Antibody Fv variants against a Lactobacillaceae tail assembly chaperone

Target, the tail assembly chaperone: MLKLDLRNKDGKVEHFQETFVPALKLIEGLKLTPENFPDLDESDWMEKNAEFMASCFEDKSVTKQRILDGVAAWDFNKVFNTFNQQLFGIDPKKVAASESAEKKH

Starting Fv, numbered sequentially along each chain: VH: EVQLVQSGAEVKKPGSSVKVSCKASGYSFIQFPVHWVRQAPGQGLEWIGYILPLLDETKYAQKFQGRVTLTSDKSTSTAYMELSSLRSEDTAVYYCARSTLGKNLRLVWGQGTTVTVSS VL: DIQMTQSPSSLSASVGDRVTITCRASEHIDDKLSWYQQKPGKVPKLLIYNADSLEEGVPSRFSGSGSGTDFTLTISSLQPEDVATYYCQHIDWRLLTFGQGTRLEIK

This is the structural model for those sequences.
């Protein structure tokens, strides 16, 4: 399940969720690497990541621009990191990585 | 805002292993390589390798091939470097660094972890 | 692999002097070169990126030039706080390479 909280122009927080994300989005997410987009700088990556997040919602009100307007500048990386944890938590290829969370320190 | 916080100093005997952690915050951890660099006393900076957490992809400098293992934990945004078969020459400060690729290549460094290998 | 060679290995200069440090890449690296300053016991601090772009908060007496294989770091008027070791650094894709360093001292 994906969750995303976006502030609207009235200053209220709207809550969005997605209960179905196609496996194709996992493939698309795994291709978001500097090698595949070598000319993107930090601000380009912010827009790329916002576009990807929006593409994972069937709700068409969740757009790249809505995300960029609705997330505080200092929170964007935290929001995207949380989004990725939600998205890749459903990837069956990551079962072995989930088991490594049992590492005992 | 962007931070890399490393585990504390280690004292090791020759032939043992060390595992250094690097906890990241303030950026999209999994999309960018985490590099490891070391500096022995009085010596220059030496690249060890990288891990790209998104793909669990690693590359090691030739000198360290076979002795180093880089791993990550995406749920805790933590990268790890394990160096085995330690020798006195491995006494150094070990750094992690966040890297981006693109026109404005930038590094944010961890605070360093001193590893001392003594007999 | 790409090798970065710095010159000189060490130098001494007086406060107010113009200081020049060079870095040569074994292959053409466009402008993908950074300069770092490192003081004893401290992490390396970025001075210049993309060969000639000054990092925010770095004094304007520092400048970089060059492209391709030959690069230069210049300190226009040396200050006492500039005593450090200076490294050039290249990164391309998944490769990070440092020059061997230049130790700068005040006479």
């Amino acid at each position: 399940m994906l969750k995303l909280d976006l502030r609207n122009k009235d200053g209220k927080v709207e809550h969005f969720q997605e209960t179905f994300v196609p496996a194709l989005k996992l493939i698309e997410g795994l291709k978001l690497t500097p090698e595949n987009f070598p000319d993107l700088d930090e601000s380009d990556w912010m827009e790329k990541n916002a576009e990807f997040m929006a593409s994972c919602f069937e709700d068409k009100s969740v757009t790249k621009q809505r995300i960029l307007d609705g997330v505080a500048a200092w929170d964007f990386n935290k929001v995207f990191n949380t989004f990725n944890q939600q998205l890749f938590g459903i990837d069956p290829k990551k079962v072995a990585a989930s088991e490594s969370a049992e590492k005992k320190h | 805002e962007v931070q890399l916080v490393q585990s504390g100093a280690e004292v090791k005997k020759p032939g043992s292993s060390v595992k250094v952690s690097c906890k990241a915050s303030g950026y999209s951890f999994i999309q960018f390589p985490v590099h490891w660099v070391r500096q022995a006393p009085g010596q220059g900076l030496e690249w060890i390798g990288y891990i790209l957490p998104l793909l669990d992809e690693t590359k090691y400098a030739q000198k360290f091939q076979g002795r180093v293992t880089l791993t990550s934990d995406k749920s805790t945004s933590t990268a790890y470097m394990e160096l085995s078969s330690l020798r006195s020459e491995d006494t150094a400060v070990y750094y992690c660094a966040r890297s981006t690729l693109g026109k404005n290549l930038r590094l944010v460094w961890g605070q360093g972890t001193t590893v001392t290998v003594s007999s | 692999d790409i090798q970065m060679t710095q010159s000189p290995s060490s130098l001494s200069a007086s406060v107010g002097d113009r200081v020049t440090i060079t870095c040569r890449a074994s292959e053409h690296i466009d402008d993908k070169l950074s300069w770092y300053q490192q003081k004893p016991g401290k992490v390396p601090k970025l001075l210049i990126y993309n060969a000639d772009s000054l990092e925010e908060g770095v004094p304007s007496r520092f400048s970089g030039s060059g492209s391709g294989t030959d690069f230069t770091l210049t300190i226009s008027s040396l200050q006492p706080e500039d005593v450090a070791t200076y490294y050039c650094q290249h990164i391309d894709w998944r490769l990070l390479t440092f020059g061997q360093g230049t130790r700068l001292e005040i006479k």

All structures and binding effects described here were predicted by computation, and none was measured.

Variant 1. Heavy-chain F29H changed a CDR-H1 residue that only grazed target N81. The variant scored below the parent, the starting Fv. H29 packed against target W45 and hydrogen-bonded to N49, but the pose shifted and heavy-chain L54 left target L30. The rearrangement may have cost more than the new contacts supplied.

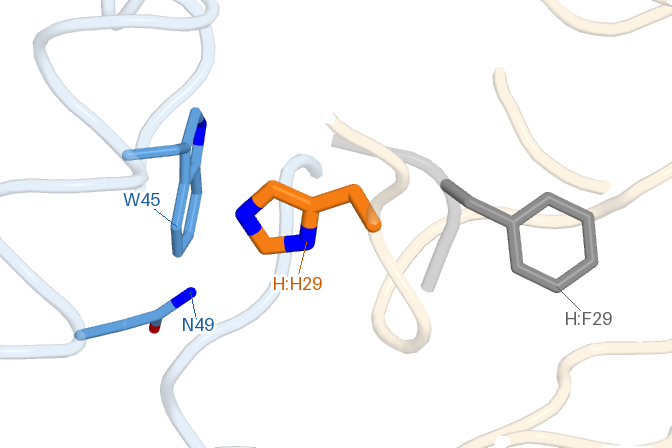
Heavy-chain F29H with target W45 and N49, showing the old side chain in gray, the new one in orange and target residues in blue. Here and below, any dashes link polar atoms that lie close in one sampled model; some don't hold up in repeat predictions, and the text doesn't count them.

Variant 2. Heavy-chain Q31 lay against target W45 and F80 and hydrogen-bonded to N49. Q31I brought a large predicted loss, and no reliable pose emerged. Isoleucine is branched and lacks an amide, so it probably could not both fit beside the rings and bond to N49.

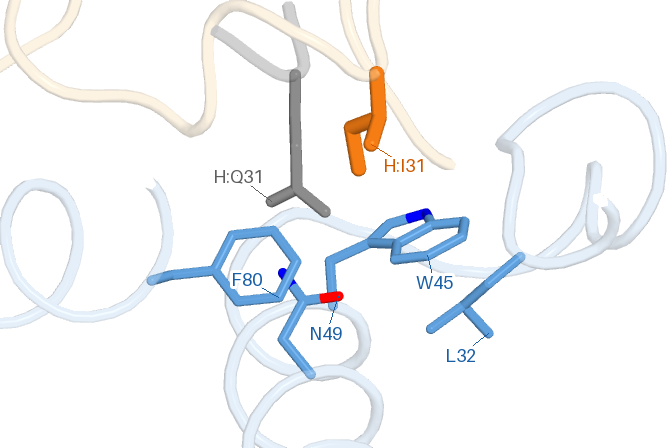
Heavy-chain Q31I with target L32, W45, N49 and F80.

Variant 3. Heavy-chain F32D replaced a ring that packed against target P34 and W45. Predicted affinity was far lower, and the complex could not be modelled with confidence. A short, charged side chain likely suited this nonpolar patch poorly.

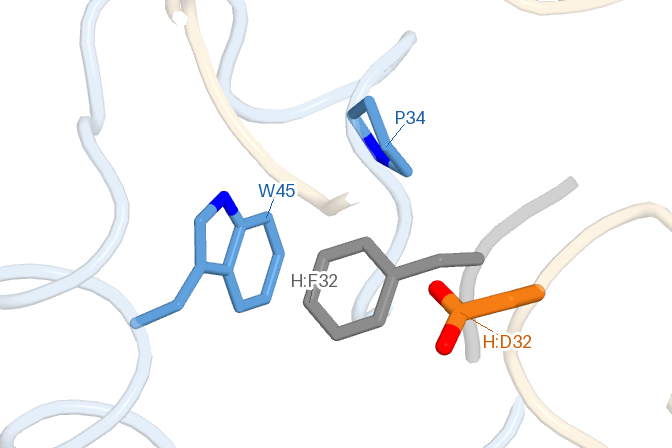
Heavy-chain F32D with target P34 and W45.

Variant 4. Heavy-chain G26Y, I30N and G102A were combined with light-chain W93R. In the parent, the G26 backbone hydrogen-bonded to target N77, I30 packed on N84, G102 brushed P38 and L40, and W93 rested on P34 and E35. The set was predicted to diminish binding. In a shifted pose, Y26 and R93 had no lasting target contact, N30 hydrogen-bonded to N81, and A102 still only brushed its neighbors. Losing the tryptophan packing may have mattered, but no change was isolated.

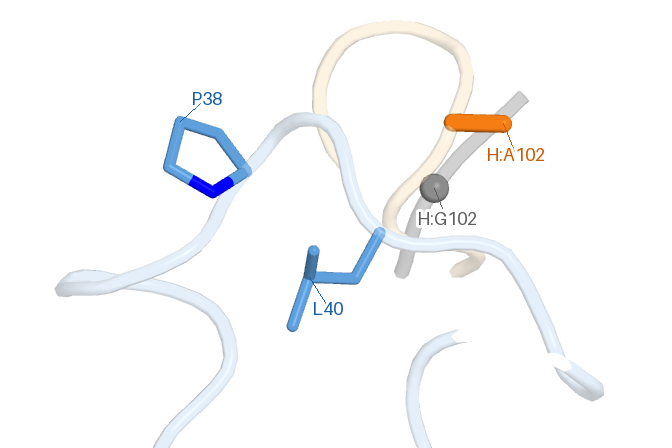
Heavy-chain G102A with target P38 and L40.

Variant 5. Light-chain R94, in CDR-L3, formed a salt bridge with target E35. R94Y gave a predicted gain and became the parent. The tyrosine packed against E35 instead. Exposed salt bridges often contribute little, so covering the glutamate with a ring may have been worth more than pairing its charge.

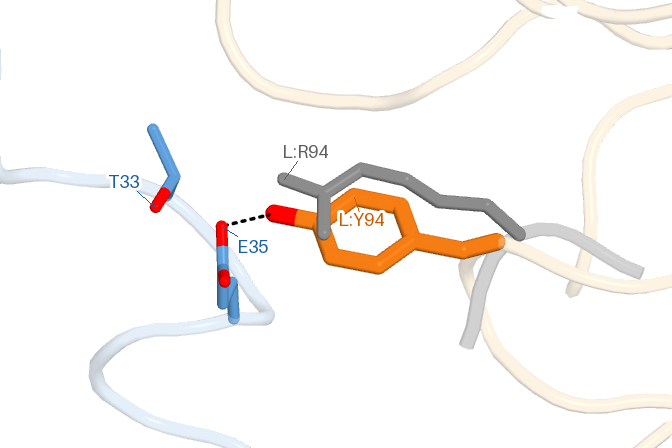
Light-chain R94Y with target T33 and E35.

Variant 6. Heavy-chain R98S removed the CDR-H3 arginine that formed a salt bridge with target E42. The variant was far inferior by the score and had no dependable pose. Serine has neither the reach nor the charge to pair with E42, which suggests that this bridge, unlike the one to E35, anchored the complex.

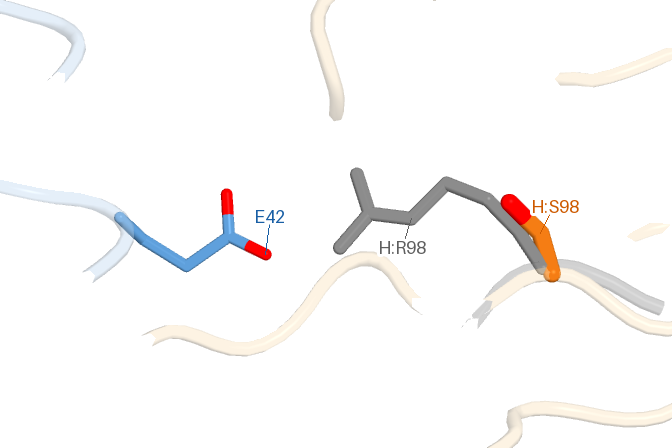
Heavy-chain R98S with target E42.

Variant 7. Heavy-chain L101A shortened a side chain that packed on target D41, E42 and W45 in the parent. Predicted affinity was about the same, and the parent was kept. A101 lost W45 but still touched D41 and E42, and its backbone hydrogen-bonded to E42. That bond may have offset the lost packing.

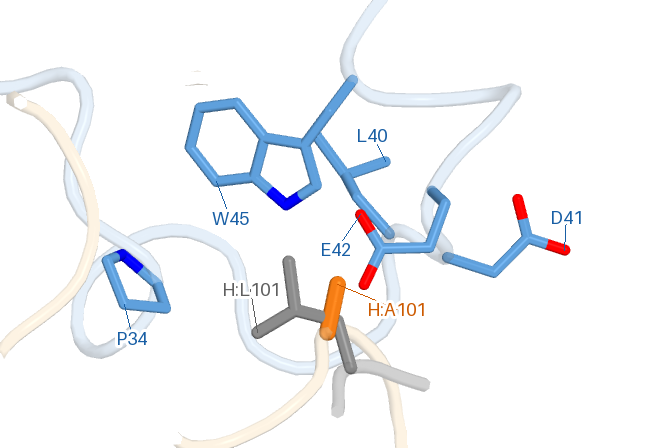
Heavy-chain L101A with target P34, L40, D41, E42 and W45.

Variant 8. Heavy-chain I30L was paired with light-chain Y94A. I30 had packed against target N84 and F88, and Y94 against E35. The pair scored below the parent. L30 of the heavy chain kept only N84, while A94 made no stable contact. Either loss of packing could have been responsible.

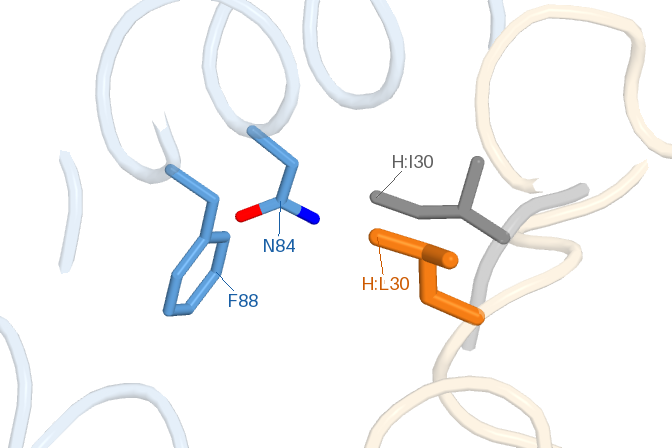
Heavy-chain I30L with target N84 and F88.

Variant 9. Heavy-chain D56G altered a CDR-H2 residue with no persistent target contact. A predicted loss followed. G56 also stayed clear of the target, but the pose moved and CDR-H1 rearranged its contacts, with heavy-chain I30 trading target F88 for N81. Glycine may have loosened CDR-H2, an indirect effect that the contacts could not establish.

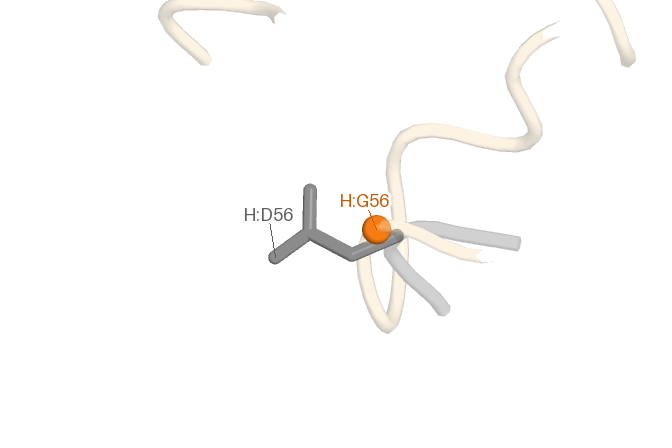
Heavy-chain D56G, with no target residue near enough to be drawn.

Variant 10. Heavy-chain L55K was combined with heavy-chain L101A. L55 had packed on target L30, and L101 on D41, E42 and W45. Together they were predicted to boost binding, and both were carried forward. K55 still packed on L30, A101 again bonded to E42 through its backbone, and the backbone of heavy-chain framework residue K74 gained a hydrogen bond to target N81. Since L101A alone was neutral, L55K probably supplied the gain, by itself or in concert with the alanine. Lysine can pack through its carbon chain while leaving a charged tip in water.

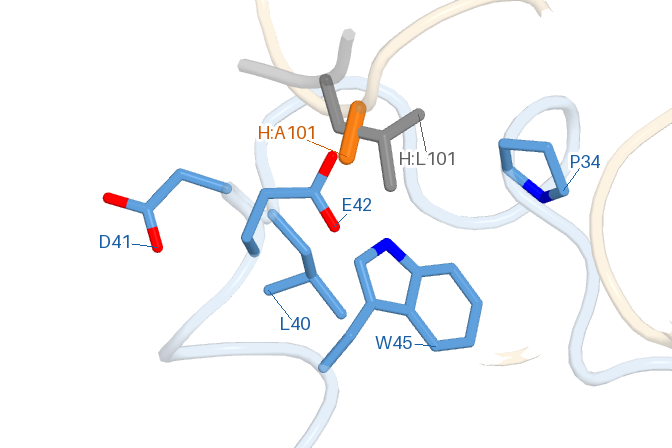
Heavy-chain L101A with target P34, L40, D41, E42 and W45.

Variant 11. Heavy-chain T58K, S99L and L105R were made with light-chain S53K, all at positions without steady target contact. This variant was superior by the score and became the parent. R105 hydrogen-bonded to the backbone of target P38, and light-chain Y94 added a hydrogen bond to E35, while the other new residues stayed off the target. The R105 bond may have helped, as may extra positive charge facing an acidic surface, but the changes were not tested separately.

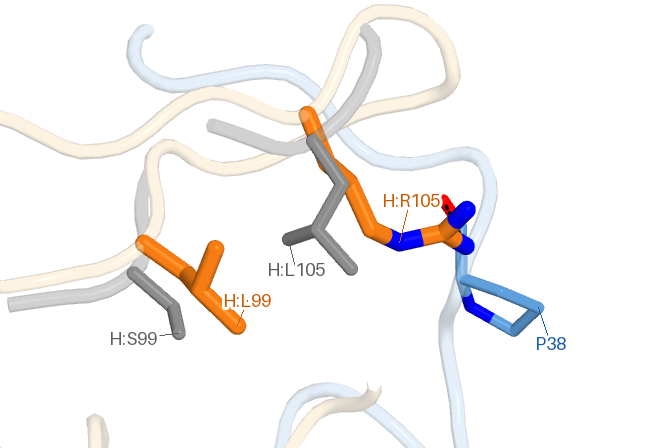
Heavy-chain L105R and S99L with target P38.

Variant 12. The heavy chain received S28T, F32P, T100L and G102R. S28 had lightly touched target N49, N77 and F80, F32 had packed on P34 and W45, T100 had grazed E42, and G102 had shared a backbone-to-backbone hydrogen bond with L40. The variant scored far below the parent and yielded no trustworthy pose. Removing the F32 ring was a plausible cause, given variant 3, though arginine might also have crowded the close backbone approach at position 102.

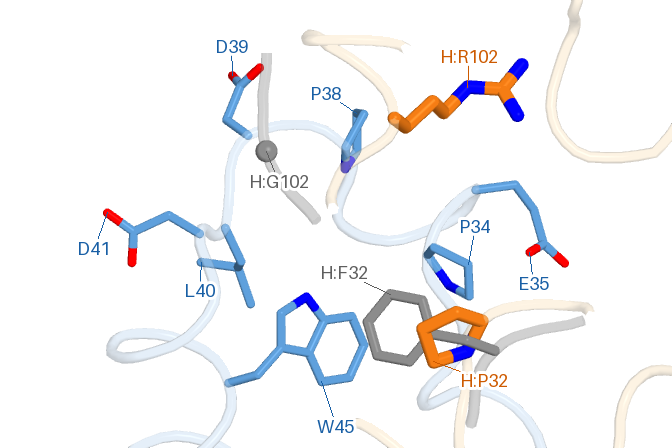
Heavy-chain G102R and F32P with target P34, E35, P38, D39, L40, D41 and W45.

Variant 13. Heavy-chain S28F, D56G and A101G were joined by light-chain Y94R. In the parent, S28 skimmed target N49, N77 and F80, D56 had no steady partner, A101 packed on D41 and E42 and bonded to E42, and Y94 packed on and bonded to E35. Predicted binding was essentially unchanged, so the parent stayed. F28 packed against target W45, M46, F76, N77 and F80, G101 kept only the backbone bond, and R94 restored the salt bridge. Because G56 and R94 had each been the less favored option earlier, the F28 packing may have compensated for them.

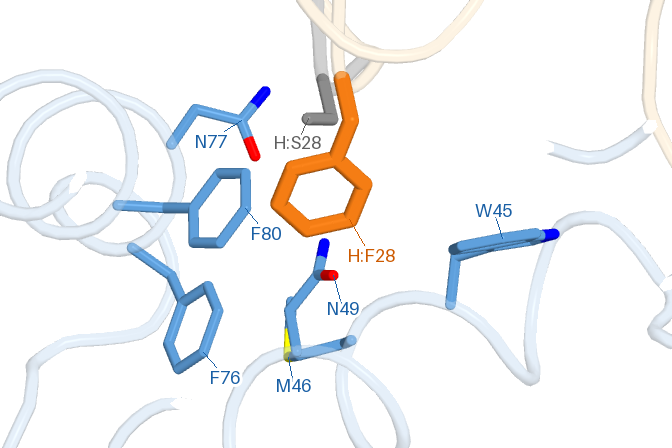
Heavy-chain S28F with target W45, M46, N49, F76, N77 and F80.

Variant 14. Heavy-chain N104H changed a CDR-H3 residue that had no lasting contact with the target. It scored level with the parent and was not kept. H104 found no partner either, which probably explained the lack of effect.

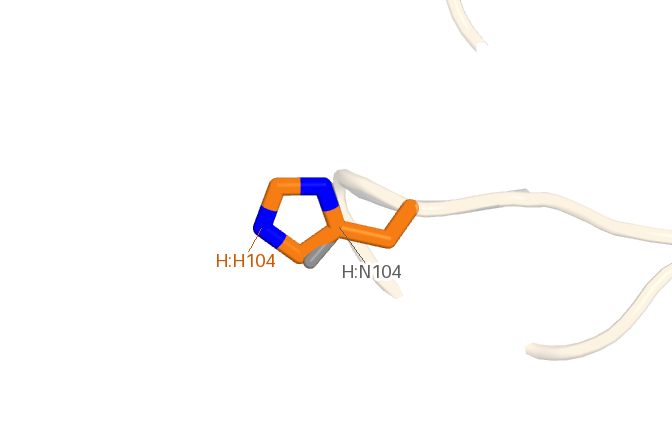
Heavy-chain N104H, with no target residue within drawing range.

Variant 15. Heavy-chain A101N enlarged the residue that packed on target D41 and E42 and bonded to E42 through its backbone. Predicted affinity was lower. N101 packed on D41, E42 and W45 and hydrogen-bonded to E42, so missing contacts did not explain the result. Leucine had been tolerated here, pointing to the cost of burying a polar amide rather than to size.

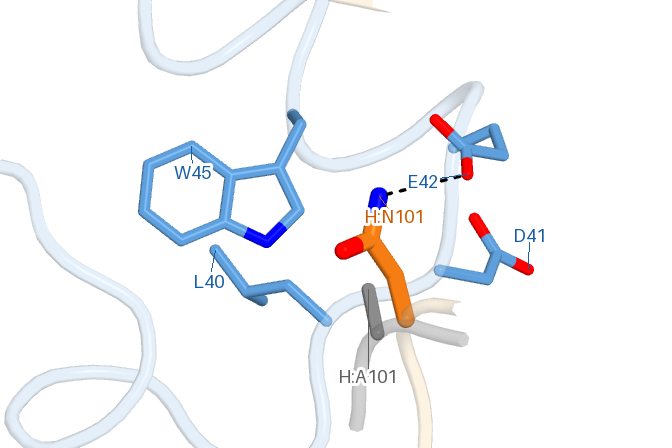
Heavy-chain A101N with target L40, D41, E42 and W45.

Variant 16. Heavy-chain T100 made only glancing contact with target E42. T100R left predicted binding about where it was and was not adopted. R100 also merely grazed E42 and formed no salt bridge, perhaps because heavy-chain R98 already paired with that carboxylate.

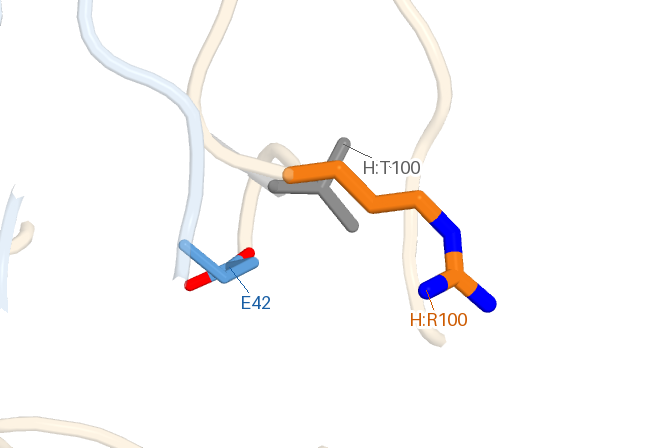
Heavy-chain T100R with target E42.

Variant 17. Heavy-chain V34I and N104H changed residues that made no steady contact with the target. The score showed no clear difference, and the parent was retained. Neither new side chain engaged the target, consistent with positions outside the interface.

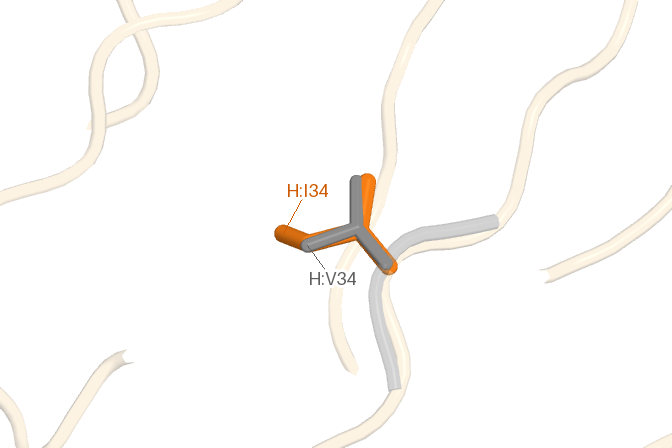
Heavy-chain V34I, with no target residue close enough to be shown.

The best design was variant 11, which scored far above the starting Fv and had a confidently predicted interface. It carried heavy-chain L55K, T58K, S99L, L101A and L105R, and light-chain S53K and R94Y.

Final Fv: VH: EVQLVQSGAEVKKPGSSVKVSCKASGYSFIQFPVHWVRQAPGQGLEWIGYILPLKDEKKYAQKFQGRVTLTSDKSTSTAYMELSSLRSEDTAVYYCARLTAGKNRRLVWGQGTTVTVSS VL: DIQMTQSPSSLSASVGDRVTITCRASEHIDDKLSWYQQKPGKVPKLLIYNADKLEEGVPSRFSGSGSGTDFTLTISSLQPEDVATYYCQHIDWYLLTFGQGTRLEIK

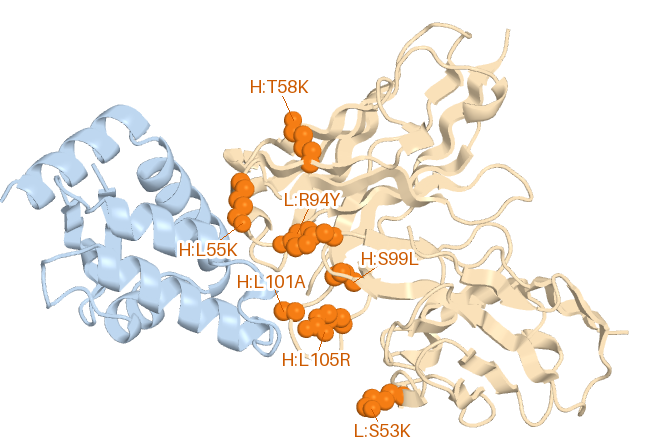
The whole final complex, with the target in pale blue, the binder in pale orange and side chains that differ from the start as orange spheres.

The predictions favored a binder that covered the target's nonpolar patch and paired with the acidic stretch beside it. The clearest requirements were on the heavy chain: an amide at Q31 to bond to target N49 while lying on W45 and F80, an aromatic ring at F32 against P34 and W45, and a long cation at R98 for E42. In the final model, heavy-chain I30 and L54 added nonpolar packing on the target surface formed by F80, N84, F88 and L30, with heavy-chain K55 also leaning on L30.

Along target P38 to E42, the favored CDR-H3 had a nonpolar residue at 101, glycine at 102 for a close backbone bond, and basic K103 and R105, although the last three were not tested individually. Target P34 and E35 were best served by the aromatic light-chain W93 and Y94, with tyrosine preferred to arginine at 94. The predictions argued against replacing heavy-chain Q31, F32 or R98 with side chains lacking their chemistry, against asparagine at heavy-chain 101, and against heavy-chain F29H or D56G alone, each of which shifted the pose.